Scientist: The site on this target, a group-specific protein from Bacillaceae, is a mostly helical surface where greasy side chains lie among charged ones. How does a binder cover the grease without stranding a charge away from water?

The target sequence is: MLNSLPKEVKISVTRSISSAFEKYMESIQWDEQTYAIDQFLAYWRTYAEENASWFRQLDDEIKRDPRFHEELAEKINDVIEKILNEPPTEQEIRTLNELIGRLGVDDIDYTCKMEAKYHIRRLTEQETGRRSQNGKQ

The starting design, an 85-residue minibinder, is: SNLSKREQKRIRLRAMAKALRAEIKALEKKGREVKARMYAQGEEVAEKGGEENKRALDELRDEHLKTENRLFWARYMLRKTLAAI

In silico complex, binder last:
């Protein structure tokens, strides 16, 4: 089943899930109430079809086995749970608070590193708008 | 009269938590049913084959995946909602 696959394949599965989740959550601006499983799974399937040589290498008998799909469903949720439970670092918190303060924006409610990093990127882009990278010299 | 912003937020969070608890209970029941049907359909495919049986299995596998992720997300949202009260 999924757990018996080569280490390289399992790493590729994990990365495909985390990459698709990050892209999907960015597309809905981390609005967790907007989260739609059909849309996330569409992102992940598209990513897997375009990038996942591991999927093409699997036997069709494994792909049809209900145990494989049960393990896959569990793996997807496990990867997402680990993402949602990882806290931002002290420096990421400080950076985000400084951006919020400088830009005068409303408080931002975030709980995990990936969400915090999304807001750091978003607010950094807002702050640097048309600011020249060499205009300070 | 206006309730305080904190009291208004607390009322909304408790209502959301109640709705999430009901959704989780329904999804848990659906999850058990879909999983049982998926395994039964897998046996039917192994025994008889056939494109209709394989298509039915594919639909149940998709429904299982969706149900399990929806259940996970509802549980996550409930934990987050309760922590915010």
């Amino acid at each position: 089943m999924l757990n018996s696959l080569p280490k390289e394949v399992k790493i590729s599965v994990t990365r495909s899930i985390s990459s698709a989740f990050e892209k999907y959550m960015e597309s809905i601006q981390w609005d967790e109430q907007t989260y739609a499983i059909d849309q996330f799974l569409a992102y992940w399937r598209t990513y897997a079809e375009e990038n996942a040589s591991w999927f093409r290498q699997l036997d069709d008998e494994i792909k049809r086995d209900p145990r494989f799909h049960e393990e896959l469903a569990e793996k997807i949720n496990d990867v997402i749970e680990k993402i949602l439970n990882e806290p931002p670092t002290e420096q990421e918190i400080r950076t985000l608070n400084e951006l919020i303060g400088r830009l005068g924006v409303d408080d931002i409610d975030y709980t995990c590193k990936m969400e915090a990093k999304y807001h750091i990127r978003r607010l950094t882009e807002q702050e640097t708008g048309r600011r020249s990278q060499n205009g300070k010299q | 009269s206006n309730l305080s912003k904190r009291e208004q937020k607390r009322i909304r969070l408790r209502a959301m938590a109640k709705a999430l608890r009901a959704e989780i209970k329904a999804l848990e029941k659906k999850g058990r049913e879909v999983k049982a049907r998926m395994y039964a359909q897998g046996e039917e495919v192994a025994e008889k084959g056939g494109e209709e049986n394989k298509r039915a299995l594919d639909e149940l596998r998709d429904e299982h995946l969706k149900t399990e992720n929806r259940l996970f997300w509802a549980r996550y949202m409930l934990r987050k909602t309760l922590a915010a009260i």

Colleague: The binder meets that surface mainly with its second helix, with some help from the first. Every structure and outcome here is a model's computed view of the interface, and none is a lab measurement. Each round edits the binder and is compared with the parent, the best design so far.

Scientist: Start with R61W/F72R, both on the second helix. R61 hydrogen-bonds to the target's H69 and K63 backbone, while F72 rests on its N77, I80, E81 and L84.

Colleague: This design is predicted to bind far worse, so the start remains the parent. W61 keeps target H69 but loses K63. R72 leaves I80 and L84 and forms salt bridges with target D78 and E81. The bulky tryptophan or the new charge could be responsible, and this round cannot separate them.

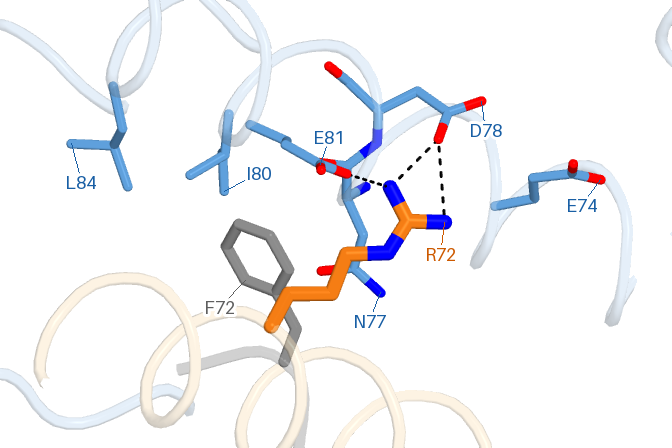
F72R near target N77, D78, I80, E81 and L84, with the old side chain gray, the new one orange and target residues blue. The close-ups each come from a single predicted structure, whose polar contacts are dashed; the text follows the consensus of the predictions, so the two can differ.

Scientist: What about Y39Q/R70W? Y39, on the first helix, lies against target P66 and R67 and hydrogen-bonds to E70. The binder's R70 touches target I37.

Colleague: Predicted binding is much worse, and the pair is dropped. Q39 finds no stable partner, W70 only grazes target Y35, and the binder shifts, with its K35 and M38 losing their contacts too. The first helix seems to lose its footing, though either edit might cause that.

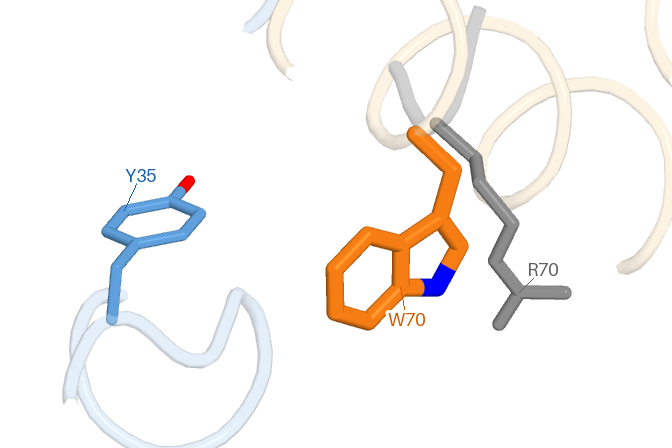
R70W beside target Y35, with the old binder laid onto the new pose.

Scientist: Next is N69L, in the middle of the second helix. The asparagine hydrogen-bonds to target Y35 and N77 and touches I37.

Colleague: It is predicted to bind better and becomes the parent. L69 gives up those hydrogen bonds and nestles among target I37, F40, L41 and I76. That is a hydrophobic pocket, and burying a leucine there probably repays more than the amide's bonds, which water can also supply.

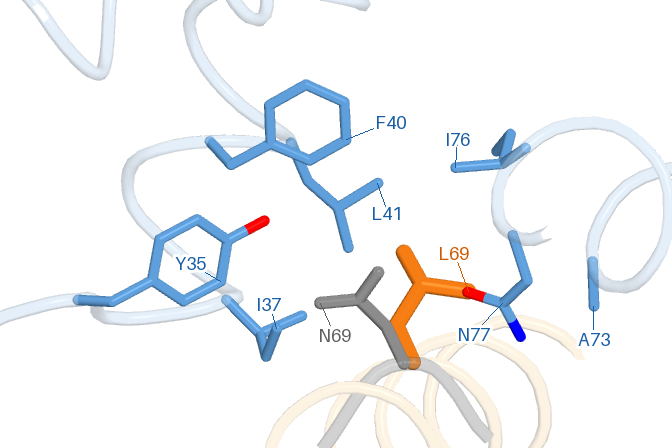
N69L among target Y35, I37, F40, L41, I76 and N77.

Scientist: On that parent, take Y39M/K66Y. Y39 sits by target P66, R67 and E70, and K66 lies on target L41 and forms a salt bridge with D38.

Colleague: The prediction hardly moves, so the parent stays. M39 keeps only target P66, and Y66 moves onto I37. Both K66 and the binder's R70 lose their bridges to D38, which suggests that neither those nor the tyrosine's hydrogen bond is essential.

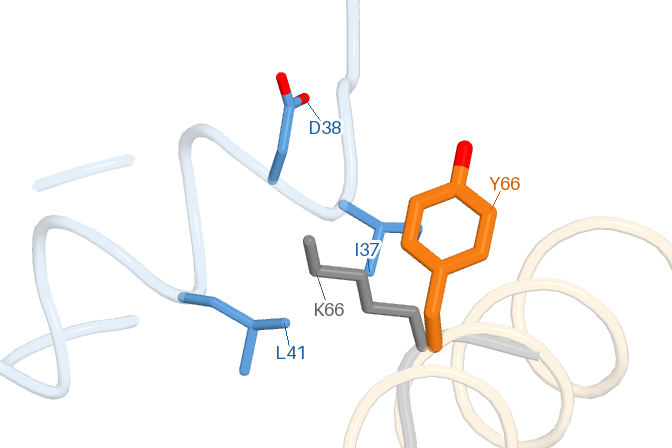
K66Y with target I37, D38 and L41.

Scientist: And L57E? The leucine leans on target R64.

Colleague: It is predicted to bind about as well and is not kept. An acid beside an arginine might be expected to pair with it, but E57 only brushes R64. Nearby opposite charges do not guarantee a salt bridge.

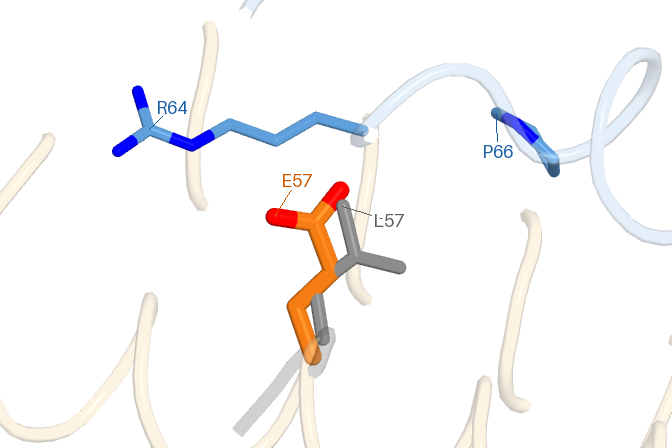
L57E near target R64 and P66.

Scientist: Consider R61I/H64F. R61 touches target R64 and hydrogen-bonds to H69 and the K63 backbone. The binder's H64 lies against target E70.

Colleague: The pair is predicted to bind better, and it joins N69L in the new parent. I61 rests on target R64 and H69 without the hydrogen bonds, and F64 covers target H69 as well as E70. Even polar residues offer ring faces and carbon chains to pack against, which may explain the gain. How the two edits share the credit is unknown.

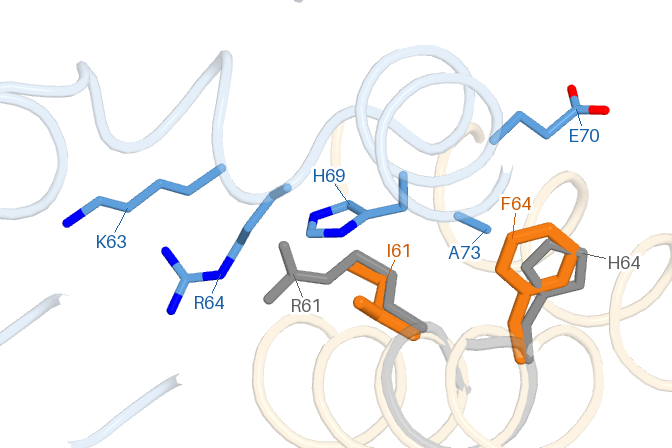
R61I/H64F with target K63, R64, H69, E70 and A73.

Scientist: What does K54V do? K54 touches target R64, putting two positive charges close together.

Colleague: Predicted binding stays level, and the parent is unchanged. V54 scarcely reaches R64, and the binder's D58 loses its salt bridge to that arginine. Any relief from repulsion may be small, or offset by those losses.

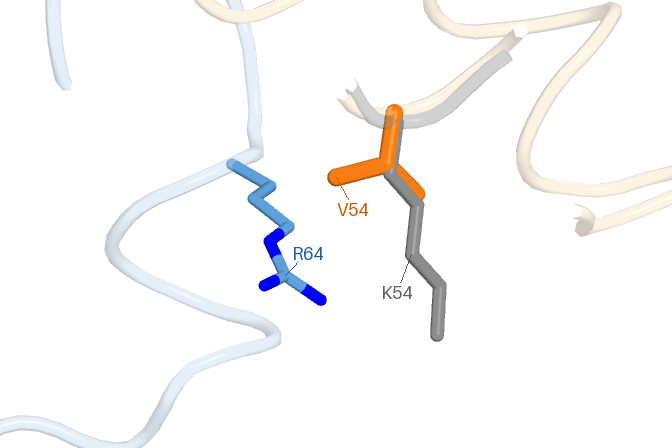
K54V beside target R64.

Scientist: Then K54F, replacing that same lysine next to target R64 with a ring?

Colleague: Again there is no real change in predicted binding, so K54 stays. F54 does lie against R64, but the binder's D58 and I61 lose touch with it. Lysine, valine and phenylalanine fare alike, so this position probably contributes little.

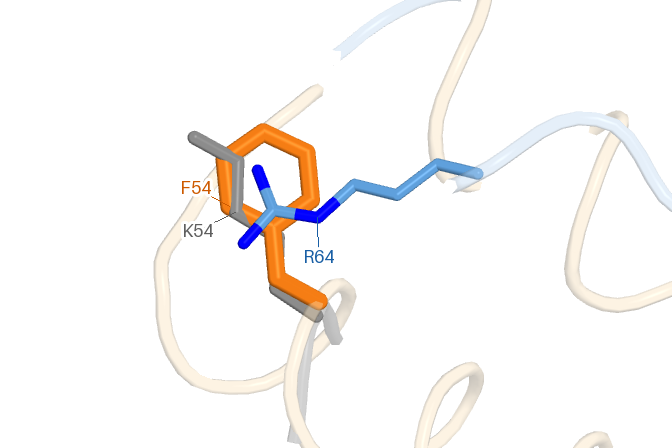
K54F beside target R64.

Scientist: Now M38Q/L69E. M38 touches target P66, and L69 sits among target I37, F40, L41, A73 and I76.

Colleague: This one is predicted to bind worse and is discarded. Q38 still touches P66. E69 stays by I37, L41 and I76 but loses F40 and A73, while the binder's L65 and K66 come off L41. A carboxylate shielded from water in a greasy pocket is the likely cost, although M38Q may contribute.

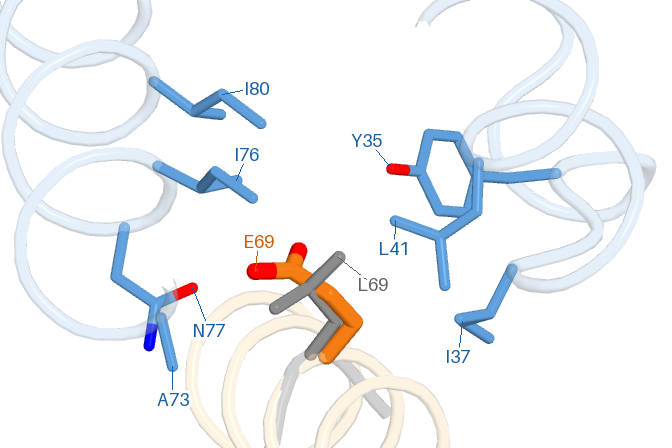
L69E among target Y35, I37, L41, A73, I76, N77 and I80.

Scientist: How does F72W fare? The phenylalanine covers target N77, I80, E81 and L84.

Colleague: It is predicted to bind much like the parent, which stays. W72 covers the same residues, so the larger ring apparently fits without finding anything new.

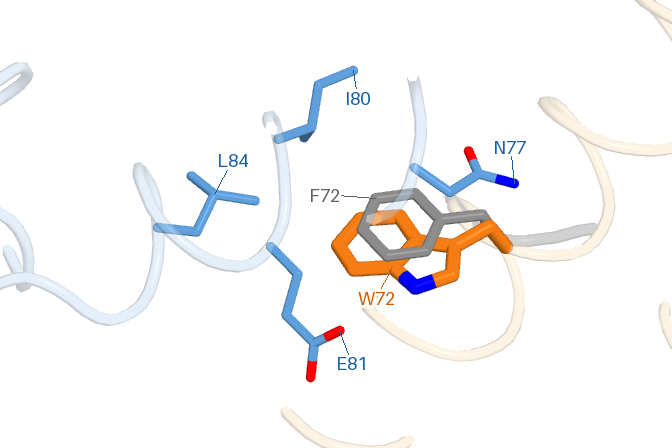
F72W with target N77, I80, E81 and L84.

Scientist: Take I61T/E68Q. I61 rests on target R64 and H69, and E68 on target A73.

Colleague: The predictions rate it about even, and neither edit is kept. T61 holds H69 but not R64. Q68 stays on A73 and adds a backbone hydrogen bond with target N77. A smaller, more polar residue seems acceptable at 61, at least alongside Q68.

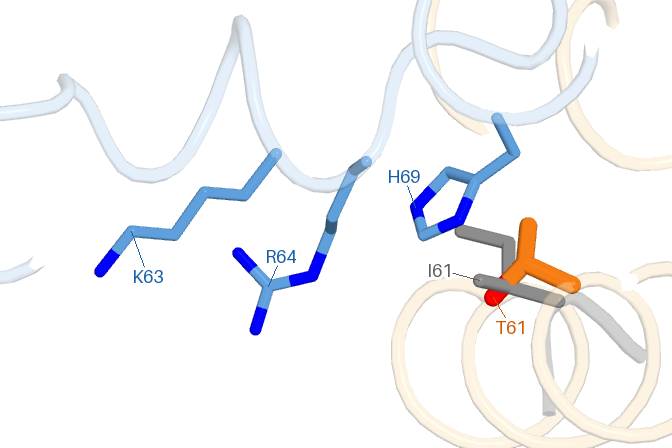
I61T near target K63, R64 and H69.

Scientist: What of F72Y/I85L? F72 lies on the target patch from N77 to L84, and I85, at the binder's tail, has no lasting contact.

Colleague: Predicted binding is essentially unchanged, and so is the parent. Y72 gains a hydrogen bond to target E81 and loses L84, possibly an even trade. L85 also makes no stable contact.

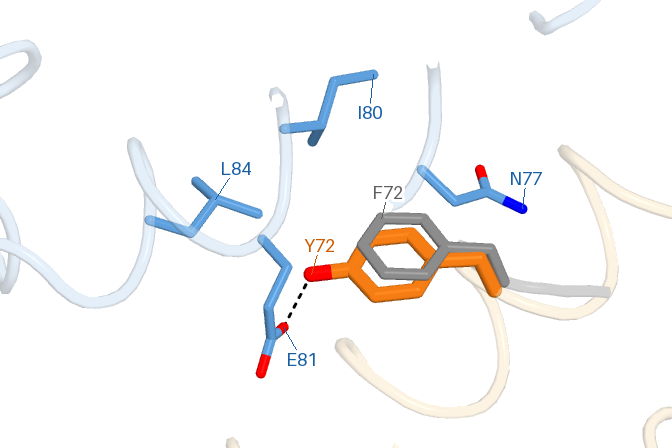
F72Y with target N77, I80, E81 and L84.

Scientist: And I61L, where the isoleucine touches target R64 and H69?

Colleague: It is predicted to bind no better and no worse, so I61 stays. L61 keeps both partners and also reaches target P66. The exact branching of this side chain appears to matter little.

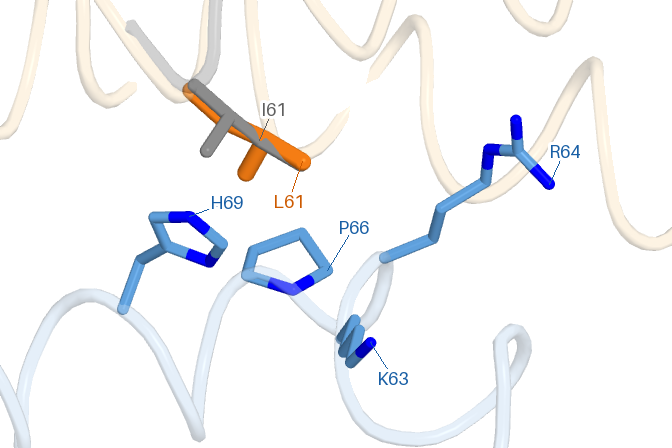
I61L with target K63, R64, P66 and H69.

Scientist: F72H puts a polar ring where phenylalanine meets target N77, I80, E81 and L84. What happens?

Colleague: The parent holds, with predicted binding about equal. H72 lets go of I80 and L84 but hydrogen-bonds to E81, and the binder's R79 forms a salt bridge with E81 too. Either these compensate, or the lost packing is worth little.

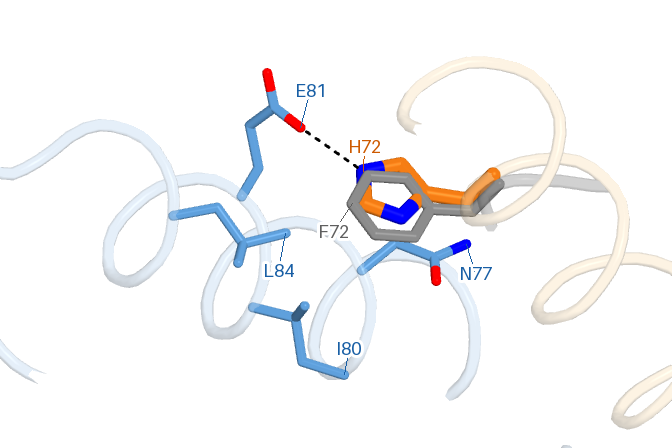
F72H with target N77, I80, E81 and L84.

Scientist: Next, D58W/R70Y. D58 forms a salt bridge with target R64. R70 forms one with target D38 and touches I37.

Colleague: The design is predicted to bind similarly and is not adopted. W58 lies on target K63 and R64, and Y70 stays on I37. Packing may stand in for both bridges. A ring can evidently fit at 70, so aromatic character alone is unlikely to explain the Y39Q/R70W result.

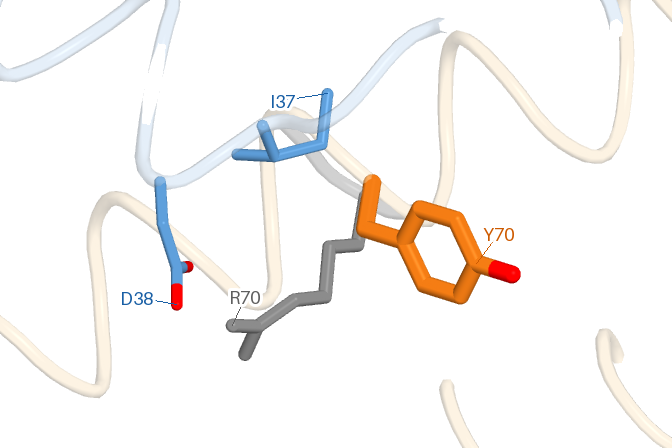
R70Y beside target I37 and D38.

Scientist: What about K80L? Late in the second helix, K80 lies against target E32 and pairs with its charge.

Colleague: There is little difference in predicted binding, and K80 stays. L80 still touches E32, but the salt bridge goes, as does the hydrogen bond from the binder's Y76 to E32. Competition from water may make such edge interactions cheap to lose.

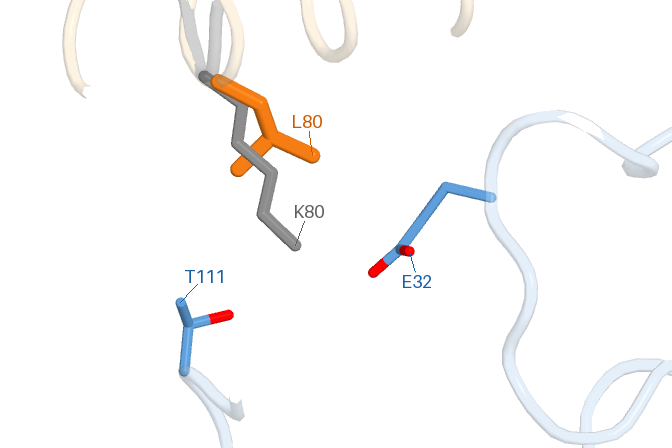
K80L near target E32 and T111.

Scientist: F72G removes the side chain that covers target N77, I80, E81 and L84. How does that go?

Colleague: It is predicted to bind about the same, and the parent carries on. G72 only skims N77, and glycine usually weakens a helix, so the contacts do not explain this. The ring seems dispensable in these predictions, which makes its loss a poor explanation for the R61W/F72R result.

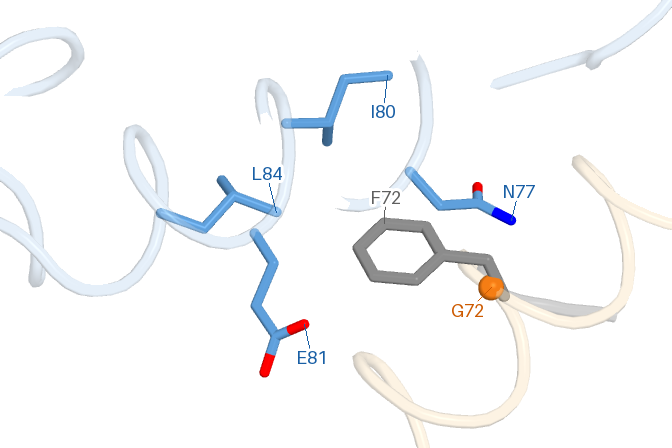
F72G with target N77, I80, E81 and L84.

Scientist: And I61L/F72W together? I61 touches target R64 and H69, and F72 the patch from N77 to L84.

Colleague: Together, as separately, they leave predicted binding about where it is. L61 adds target P66 and W72 keeps the same patch, while the binder's L69 slips off target F40 and A73. Two neutral edits do not add up to a gain here, and the parent stays.

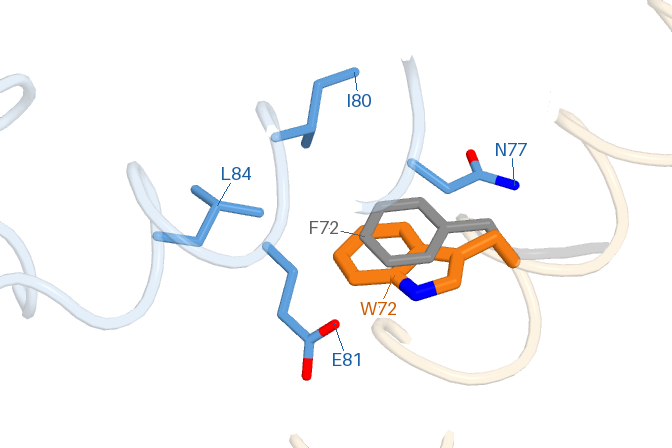
F72W with target N77, I80, E81 and L84.

Scientist: Which design comes out best overall?

Colleague: The one carrying R61I/H64F/N69L. It is predicted to bind far better than the start, and its modelled interface is confident.

Its sequence is: SNLSKREQKRIRLRAMAKALRAEIKALEKKGREVKARMYAQGEEVAEKGGEENKRALDELIDEFLKTELRLFWARYMLRKTLAAI

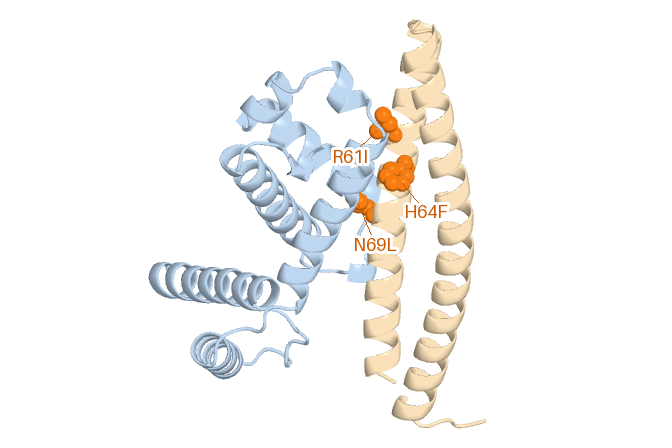
The final complex, with the target pale blue, the binder pale orange and the side chains that differ from the start as orange spheres.

Scientist: So what does this target want from a binder?

Colleague: The predictions most clearly favor a nonpolar side chain such as leucine at binder position 69, filling the pocket of target I37, F40, L41 and I76. They also favor isoleucine at 61 with phenylalanine at 64, around target H69, though leucine serves equally at 61 and threonine seems tolerated. The binder's L65, on target L41 and A73, and W73, on target F21, M25 and Y35, extend the hydrophobic face, but no round tests them.

Binder positions 54, 57, 72 and 80 accept quite different side chains, and none of the salt bridges edited in the even rounds appears essential. The predictions argue against a charge in the pocket at 69, and against the pairs R61W/F72R and Y39Q/R70W, each judged only as a combination. Overall, they favor filling the hydrophobic pocket and covering target H69 over adding polar contacts at the edges.